# A three-helix minibinder against Csx3

The binder in this study covers a loop-rich surface of Csx3, a bacterial CRISPR-associated protein. Exposed hydrophobic side chains lie there beside polar groups and open stretches of backbone.

Target sequence: MANTYKISAETVSENTVLLKLAFGEPAQNDEIVRDAVAALEDLNLQGGETVLLNGPASLPAACAIAHGVCHLYKEVAVFDPKMGAYVVAVSHGGREIGTLIKA

Starting binder, 65 residues: SDKEKVMAIMSEFAEKAAKDPEMSAEDAFEEFVSYIEKNGSPEMKEFVLKNRKKFGDMFEDMYFQ

In silico complex, binder last:
């Protein structure tokens, strides 16, 4: 059971899934990363064109999540609160890395 | 619950800090702690105190996103 990190999935459009990221119980990154991977696996994501990541995450957690989905989606984009947009961080035939996707 | 309220408040301060390039992780953490100390229930205050290092580390780590 993922006690220190929560991930939920929302279908935004036919080709796009949003992963909503949130902290659970307070913890350090070793537990948080393990729980993030477990939470991601429990979603049983089917793959597609675009996965969007939005929510608080440390660099270790963000890396683990991106790695866990990069084989399933043509592009992975991460929300930047300062820009108010998703930034494409991984692309396998999707948009150019660094492209902004409007929130 | 009081724990859920604290985590929601933490998320609000983290988001505020993520939007403001002039606010450090340390500033955001201290503002969070101060807010809880001023406005929180005794249980919320104890929860933050008991987990102070963990909360501080969580704030510091989020700033590299």
């Amino acid at each position: 059971m993922a006690n220190t990190y929560k991930i939920s999935a929302e279908t935004v459009s036919e080709n796009t899934v949003l992963l909503k990221l949130a902290f659970g119980e307070p913890a350090q990154n070793d537990e948080i990363v393990r729980d993030a991977v477990a939470a991601l696996e429990d979603l049983n994501l089917q793959g597609g064109e675009t996965v969007l990541l939005n929510g608080p995450a440390s660099l270790p957690a963000a890396c683990a999540i991106a790695h866990g989905v990069c084989h399933l989606y043509k592009e992975v984009a991460v929300f930047d609160p300062k820009m108010g947009a998703y930034v494409v961080a991984v692309s396998h035939g999707g948009r150019e890395i660094g492209t902004l996707i409007k929130a | 619950s009081d724990k859920e309220k604290v985590m929601a408040i933490m998320s609000e301060f983290a988001e505020k800090a993520a939007k403001d390039p002039e606010m450090s992780a340390e500033d955001a953490f201290e503002e969070f702690v101060s807010y809880i100390e001023k406005n929180g229930s005794p249980e919320m205050k104890e929860f933050v105190l008991k987990n102070r290092k963990k909360f501080g580390d969580m704030f510091e780590d989020m700033y590299f996103q």

The binder's first and third helices face the target's Phe23 and three prolines, Pro26, Pro56 and Pro81, while its C-terminal region forms hydrogen bonds with the target's Gln28, Asn29 and Ala57. All structures and binding outcomes here are computed, not measured. Each variant is made from the best design so far and compared with it.

## Aspartate 57 to tyrosine and phenylalanine 64 to aspartate

Both positions lie in the binder's third helix. Asp57 hydrogen-bonds to the target's Gln28, and Phe64 has no lasting contact with the target. Under these mutations, binding is predicted to be essentially unaffected, and neither is kept. Tyr57 rests against Gln28, perhaps making up for the lost bond, while Asp64 finds no partner.

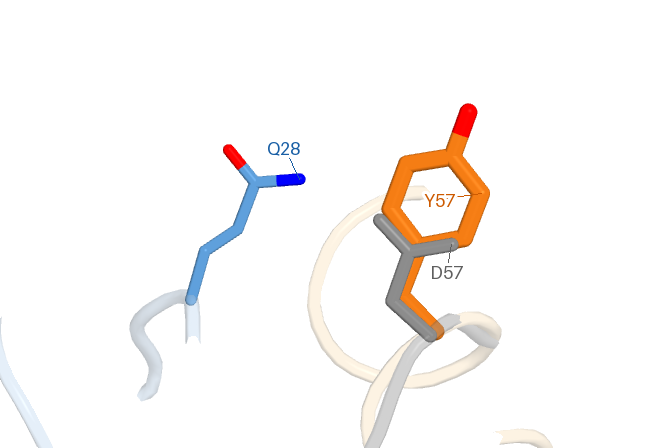
Aspartate 57 to tyrosine beside the target's Gln28, with the old side chain gray, the new one orange and the target's residues blue. Here and below, any dashes link polar atoms that lie close in one sampled model; the description keeps to bonds found in a majority of the models.

## Lysine 19 to alanine

The binder's Lys19, in the first helix, lies against the target's Pro81. The alanine variant is predicted to bind about as well, and it is set aside. Ala19 still reaches Pro81, so the long, charged side chain seems dispensable.

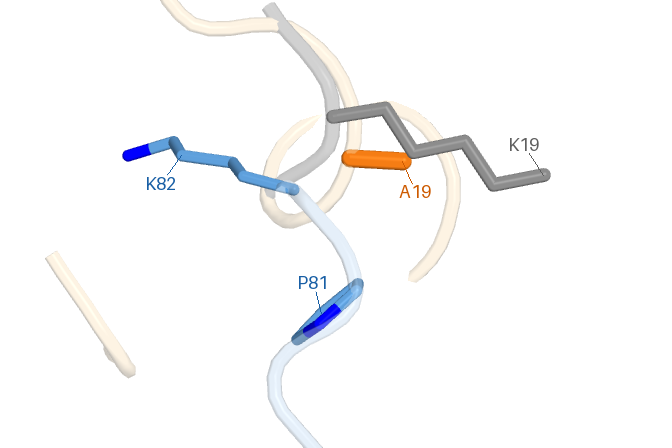
Lysine 19 to alanine, with the target's Pro81 and Lys82.

## Lysine 19 to glutamate

This mutation reverses the charge on the binder residue that meets the target's Pro81. The expected effect on affinity is negligible, and lysine stays. The modelled arrangement is too uncertain to assign contacts to Glu19.

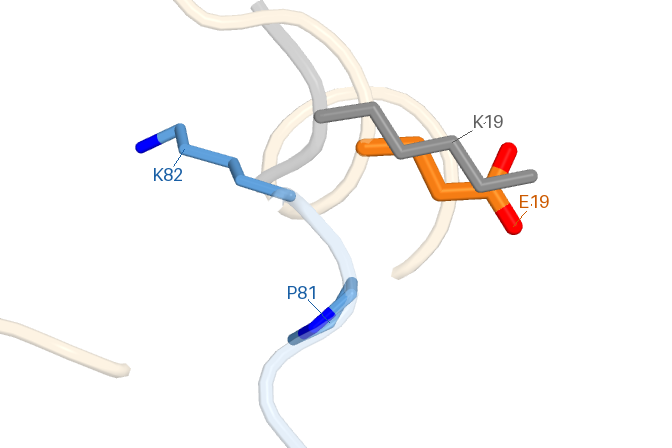
Lysine 19 to glutamate near the target's Pro81 and Lys82.

## Glutamine 65 to asparagine

The binder's last residue, Gln65, hydrogen-bonds to the backbone of the target's Ala57. With asparagine there, predicted binding is about the same, and glutamine remains. The shorter amide makes no consistent contact, which suggests that this design can spare the terminal bond.

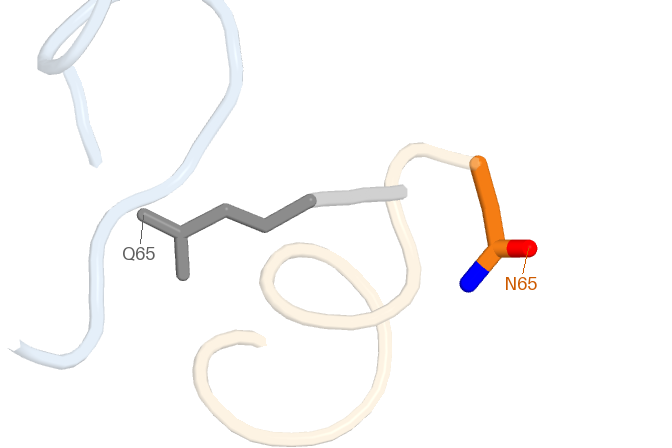
Glutamine 65 to asparagine, with the old binder laid onto the new pose and no target residue near enough to draw.

## Methionine 62 to valine and tyrosine 63 to leucine

In the binder's third helix, Met62 sits against the target's Phe23 and Pro56, while Tyr63 makes no regular contact. This variant is predicted to leave the binder better able to bind, and it becomes the best design so far.

Val62 keeps both partners, and Leu63 stays off the interface. A compact hydrophobic side chain may fit the two rings with less loss of freedom than flexible methionine, but leucine could also help within the binder, so neither mutation can claim the gain alone.

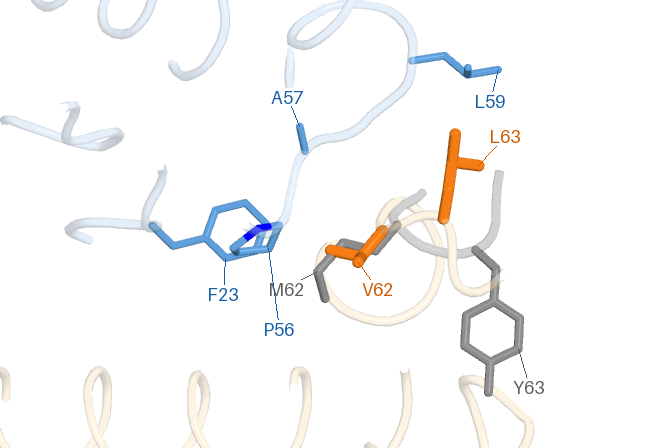
Methionine 62 to valine and tyrosine 63 to leucine, with the target's Phe23, Pro56, Ala57 and Leu59.

## Methionine 7 to glutamine and alanine 18 to glycine

Toward opposite ends of the binder's first helix, Met7 touches the target's Pro26 and Ala18 touches its Pro81. The expected effect on affinity is strongly detrimental, and both mutations are dropped. No reliable placement emerges for the new residues. Glutamine makes a hydrophobic contact polar and glycine tends to destabilize helices, so either or both could be responsible.

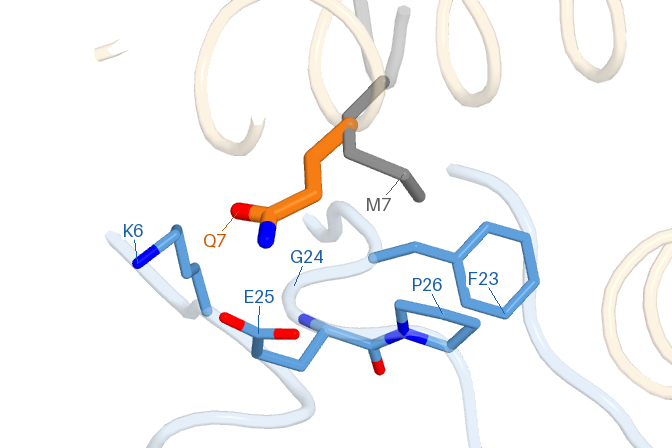
Methionine 7 to glutamine beside the target's Lys6 and its Phe23 to Pro26 stretch.

## Methionine 58 to tryptophan

From the third helix, the binder's Met58 contacts both Phe23 and Pro26 of the target. Under this mutation, binding is predicted to be far worse, and methionine is retained. The model settles on no dependable pose. A plausible explanation is that the rigid indole is too large for a space that a slender, flexible chain can fill.

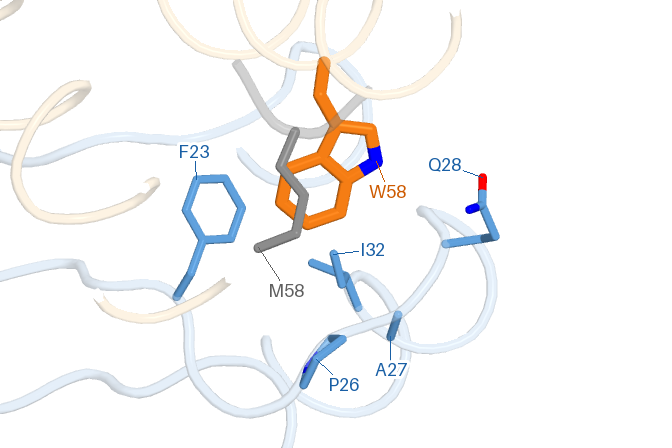
Methionine 58 to tryptophan among the target's Phe23, Pro26, Ala27, Gln28 and Ile32.

## Serine 11 to asparagine

The binder's Ser11, midway along the first helix, has no persistent contact with the target. The asparagine variant is predicted to bind far better and becomes the best design so far.

Asn11 lies against the target's Ala22 and Phe23 and hydrogen-bonds to the Phe23 backbone. The amide apparently reaches a strand that serine is too short to engage. The binder also gains contacts from Met7 to the target's Glu25 and from Glu15 to its Pro56, suggesting that the helix sits more snugly.

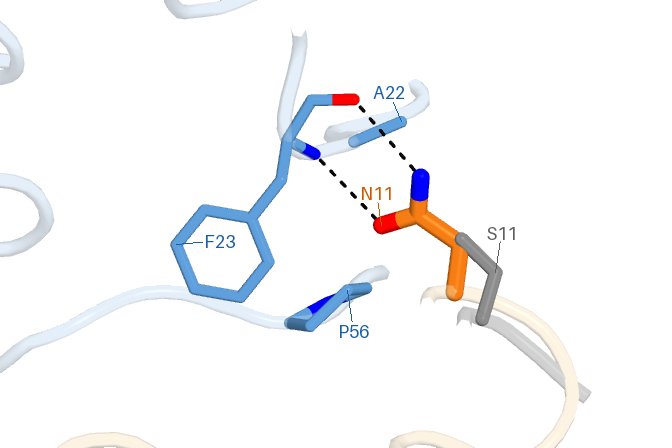
Serine 11 to asparagine, with the target's Ala22, Phe23 and Pro56.

## Aspartate 20 to tryptophan and asparagine 51 to isoleucine

Asp20, in a binder loop, grazes the target's Lys82, and Asn51, in the third helix, meets its Pro26. The expected effect on affinity is very unfavorable, so the pair is discarded. The pose is too uncertain to reveal a cause. Tryptophan may disturb the loop, or branched isoleucine may fit poorly against the proline.

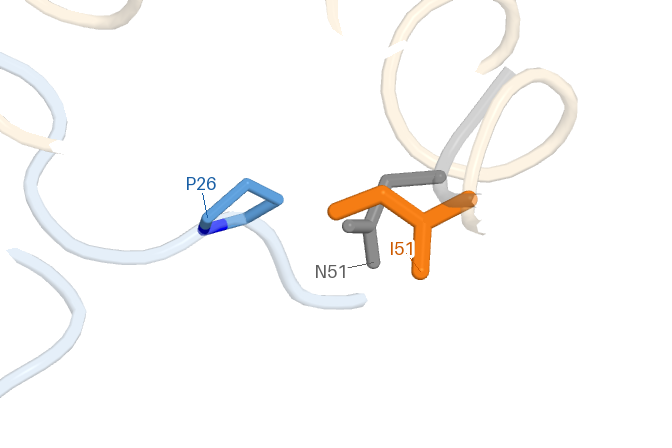
Asparagine 51 to isoleucine next to the target's Pro26.

## Methionine 7 to serine

The binder's Met7 now lies along the target's Gly24 and Glu25. With serine in its place, binding is predicted to be worse, and methionine stays. Ser7 hydrogen-bonds to the Gly24 backbone but gives up the packing. The long nonpolar chain seems worth more than this bond, a reading also consistent with the earlier glutamine variant.

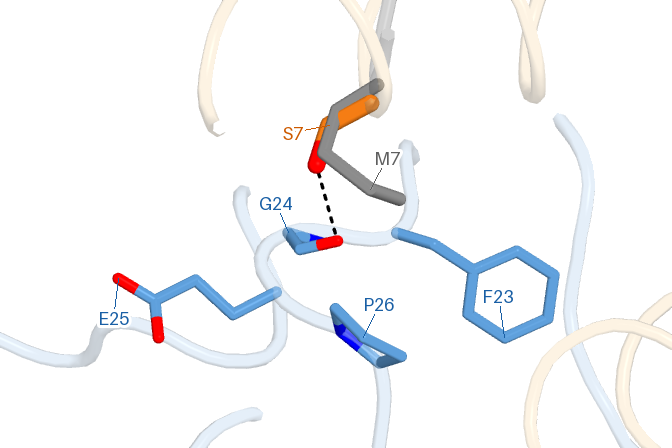
Methionine 7 to serine alongside the target's Phe23, Gly24, Glu25 and Pro26.

## Valine 62 to threonine

The binder's Val62 touches the target's Phe23 and Pro56. The threonine variant is predicted to be less able to bind and is not kept. Thr62 retains only the Pro56 contact. Because threonine has nearly the shape of valine, the likely cost is placing a hydroxyl in nonpolar surroundings.

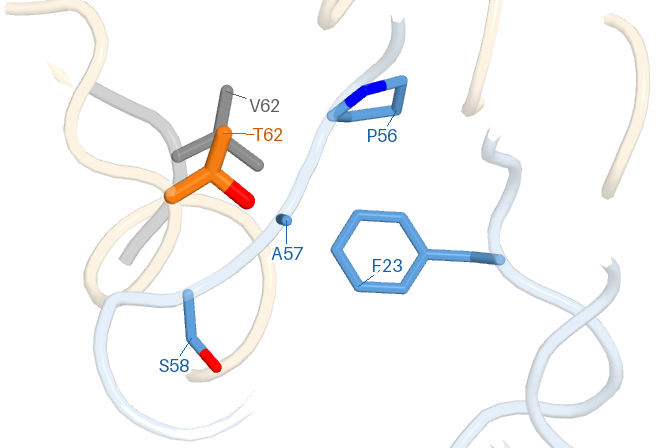
Valine 62 to threonine, with the target's Phe23, Pro56, Ala57 and Ser58.

## Lysine 19 to arginine

The binder's Lys19 now only brushes the target's Pro81 and Lys82. Little effect on affinity is expected from arginine, and lysine remains. Arg19 just reaches Pro81, as befits a peripheral position that tolerates varied side chains.

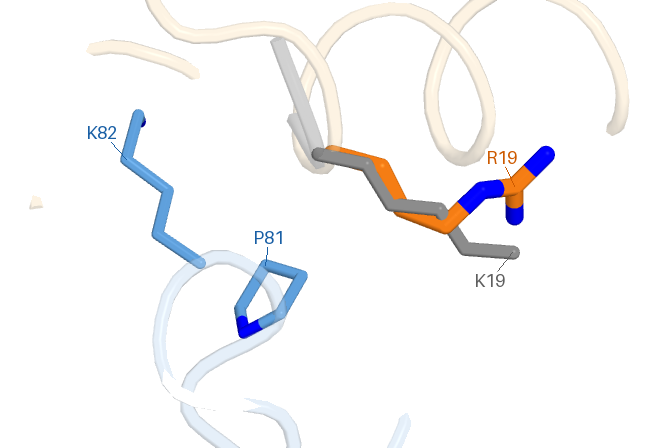
Lysine 19 to arginine near the target's Pro81 and Lys82.

## Glutamine 65 to isoleucine

This mutation removes the binder amide that bonds to the backbone of the target's Ala57. Under it, predicted binding is far worse, and glutamine is kept.

Yet Ile65 contacts the target's Leu21, Ala57, Ala62 and Val78 and forms a backbone-to-backbone hydrogen bond with its Gly55, while the binder's Asn11 gains the target's Pro56. These contacts do not explain the decline, nor does the lost bond alone, since asparagine also lacked it. Burying the terminal residue may draw the binder into a less favorable pose.

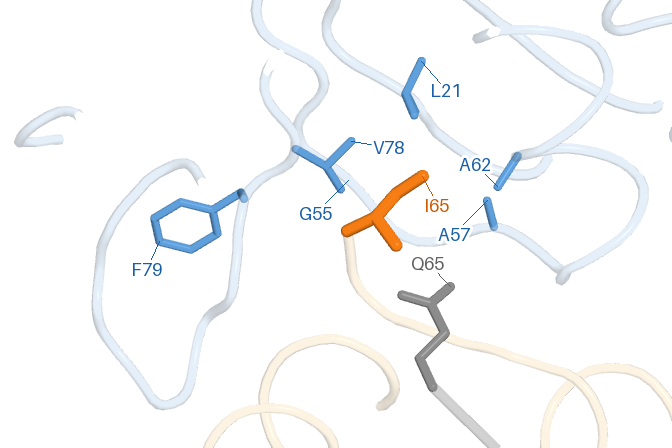
Glutamine 65 to isoleucine, with the old binder laid onto the new pose, among the target's Leu21, Gly55, Ala57, Ala62, Val78 and Phe79.

## Methionine 10 to phenylalanine

Met10, in the binder's first helix, rests on the target's Phe23. The phenylalanine variant is predicted to be about equally able to bind and is not adopted. Phe10 keeps that contact, and the binder's Ala14 now meets the target's Pro56. Either hydrophobic side chain appears adequate against the ring.

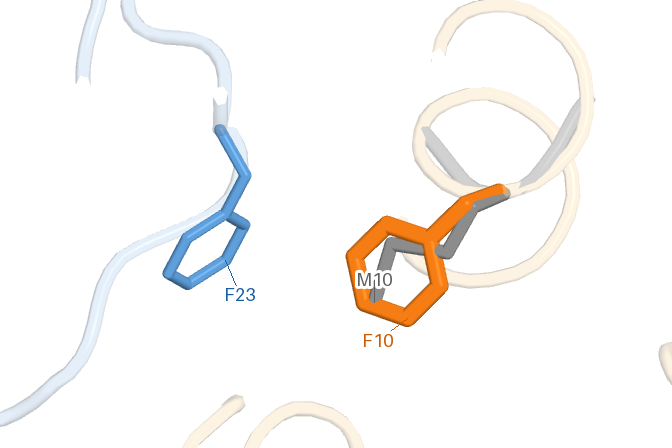
Methionine 10 to phenylalanine against the target's Phe23.

## Methionine 10 to phenylalanine and lysine 19 to alanine

Here the binder's Met10, on the target's Phe23, changes together with Lys19, which skims its Pro81 and Lys82. The expected effect on affinity is beneficial, and this becomes the best design so far.

Phe10 and Ala19 keep the same partners. The binder's Asn11 and Ala14 gain the target's Pro56 and its Phe64 gains the target's Leu59, while its Ala18 loses its packing on Pro81. Each mutation alone made little predicted difference, although alanine was tried in an earlier design. Together they may let the first helix settle toward Pro56.

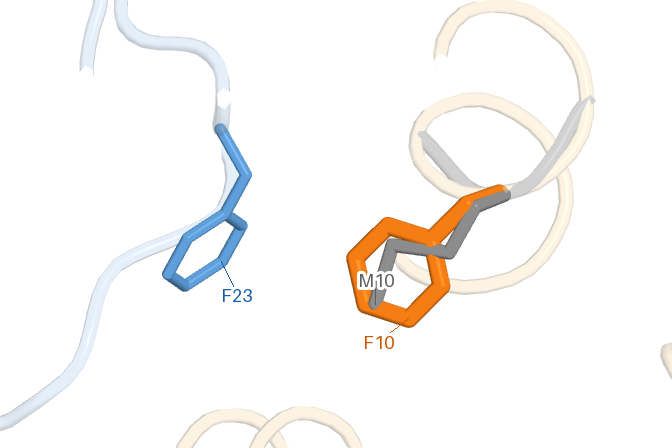
Methionine 10 to phenylalanine in the double variant, with the target's Phe23.

## Alanine 18 to leucine

The binder's Ala18 is in only faint contact with the target's Pro81 and Lys82. Under this mutation, binding is predicted to be worse, so alanine stays. Leu18 reaches the target's Pro56, but the binder's Gln65 loses its bond to the target's Ala57. The added bulk may nudge the binder out of position.

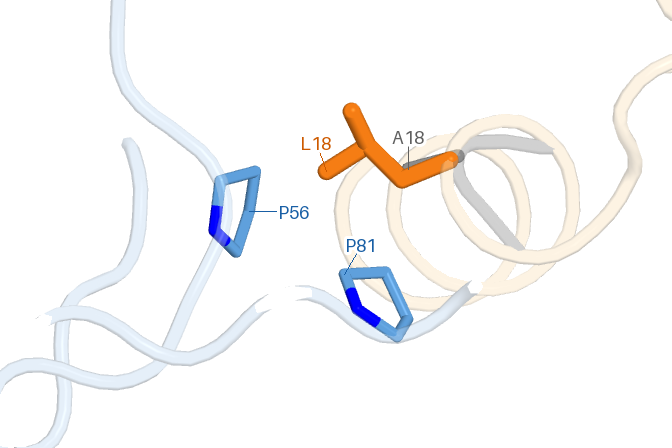
Alanine 18 to leucine, with the target's Pro56 and Pro81.

## Alanine 25 to glycine and valine 62 to threonine

Ala25, in the binder's second helix, stays clear of the target, whereas Val62 contacts the target's Phe23 and Pro56. This variant is predicted to be much less able to bind and is discarded.

Gly25 remains off the interface, and Thr62 touches Phe23, Pro56 and Ala57 of the target. However, the binder's Asp61, Phe64 and Gln65 lose their contacts with the target's Ser58, Leu59 and Ala57, respectively. Threonine was already unfavorable alone, and glycine may add to the cost by loosening the helical bundle.

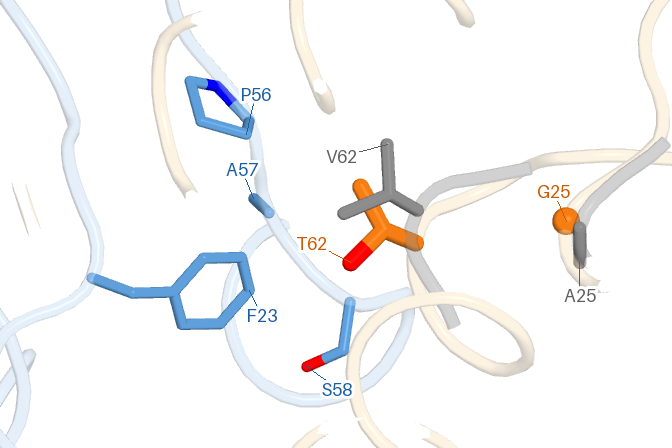
Valine 62 to threonine and alanine 25 to glycine, with the target's Phe23, Pro56, Ala57 and Ser58.

## The resulting design and the needs of the target

The best design overall carries Phe10, Asn11, Ala19, Val62 and Leu63. It is predicted to bind far better than the starting binder, with a confidently modelled interface.

Final sequence: SDKEKVMAIFNEFAEKAAADPEMSAEDAFEEFVSYIEKNGSPEMKEFVLKNRKKFGDMFEDVLFQ

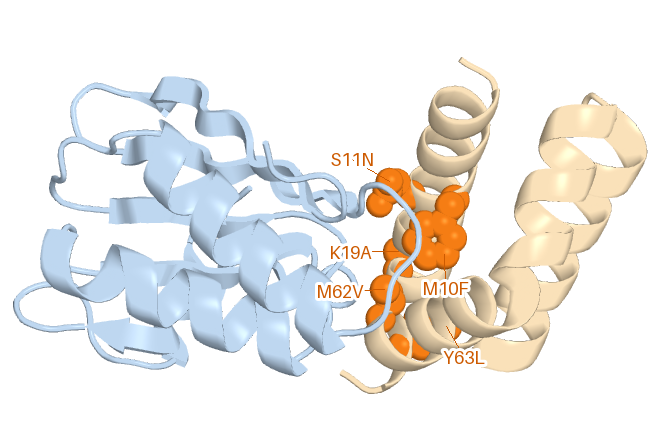
The whole final complex, with the target pale blue, the binder pale orange and the side chains that differ from the start as orange spheres.

The predictions favor a binder that surrounds the target's Phe23 and Pro56 with well-fitted hydrophobic side chains: methionine at binder positions 7 and 58, phenylalanine or methionine at 10, and a compact nonpolar residue such as valine at 62. They especially favor asparagine at 11, where it can bond to the target's strand backbone. The binder's Phe47, Asn51, Lys54 and Phe55 cover the target's Pro26, and its Asp57 and Asp61 bond to the target's Gln28 and Asn29, though none of these is tested alone.

Binder position 19 is tolerant, with alanine favored alongside Phe10, while 18 is best left as alanine and 65 as an amide. The predictions argue against polar replacements at 7 and 62, extra bulk at 18 and 58, isoleucine at the C-terminus and, less certainly, glycine within helices. On this surface, added contacts appear to help only when the rest of the interface stays in place.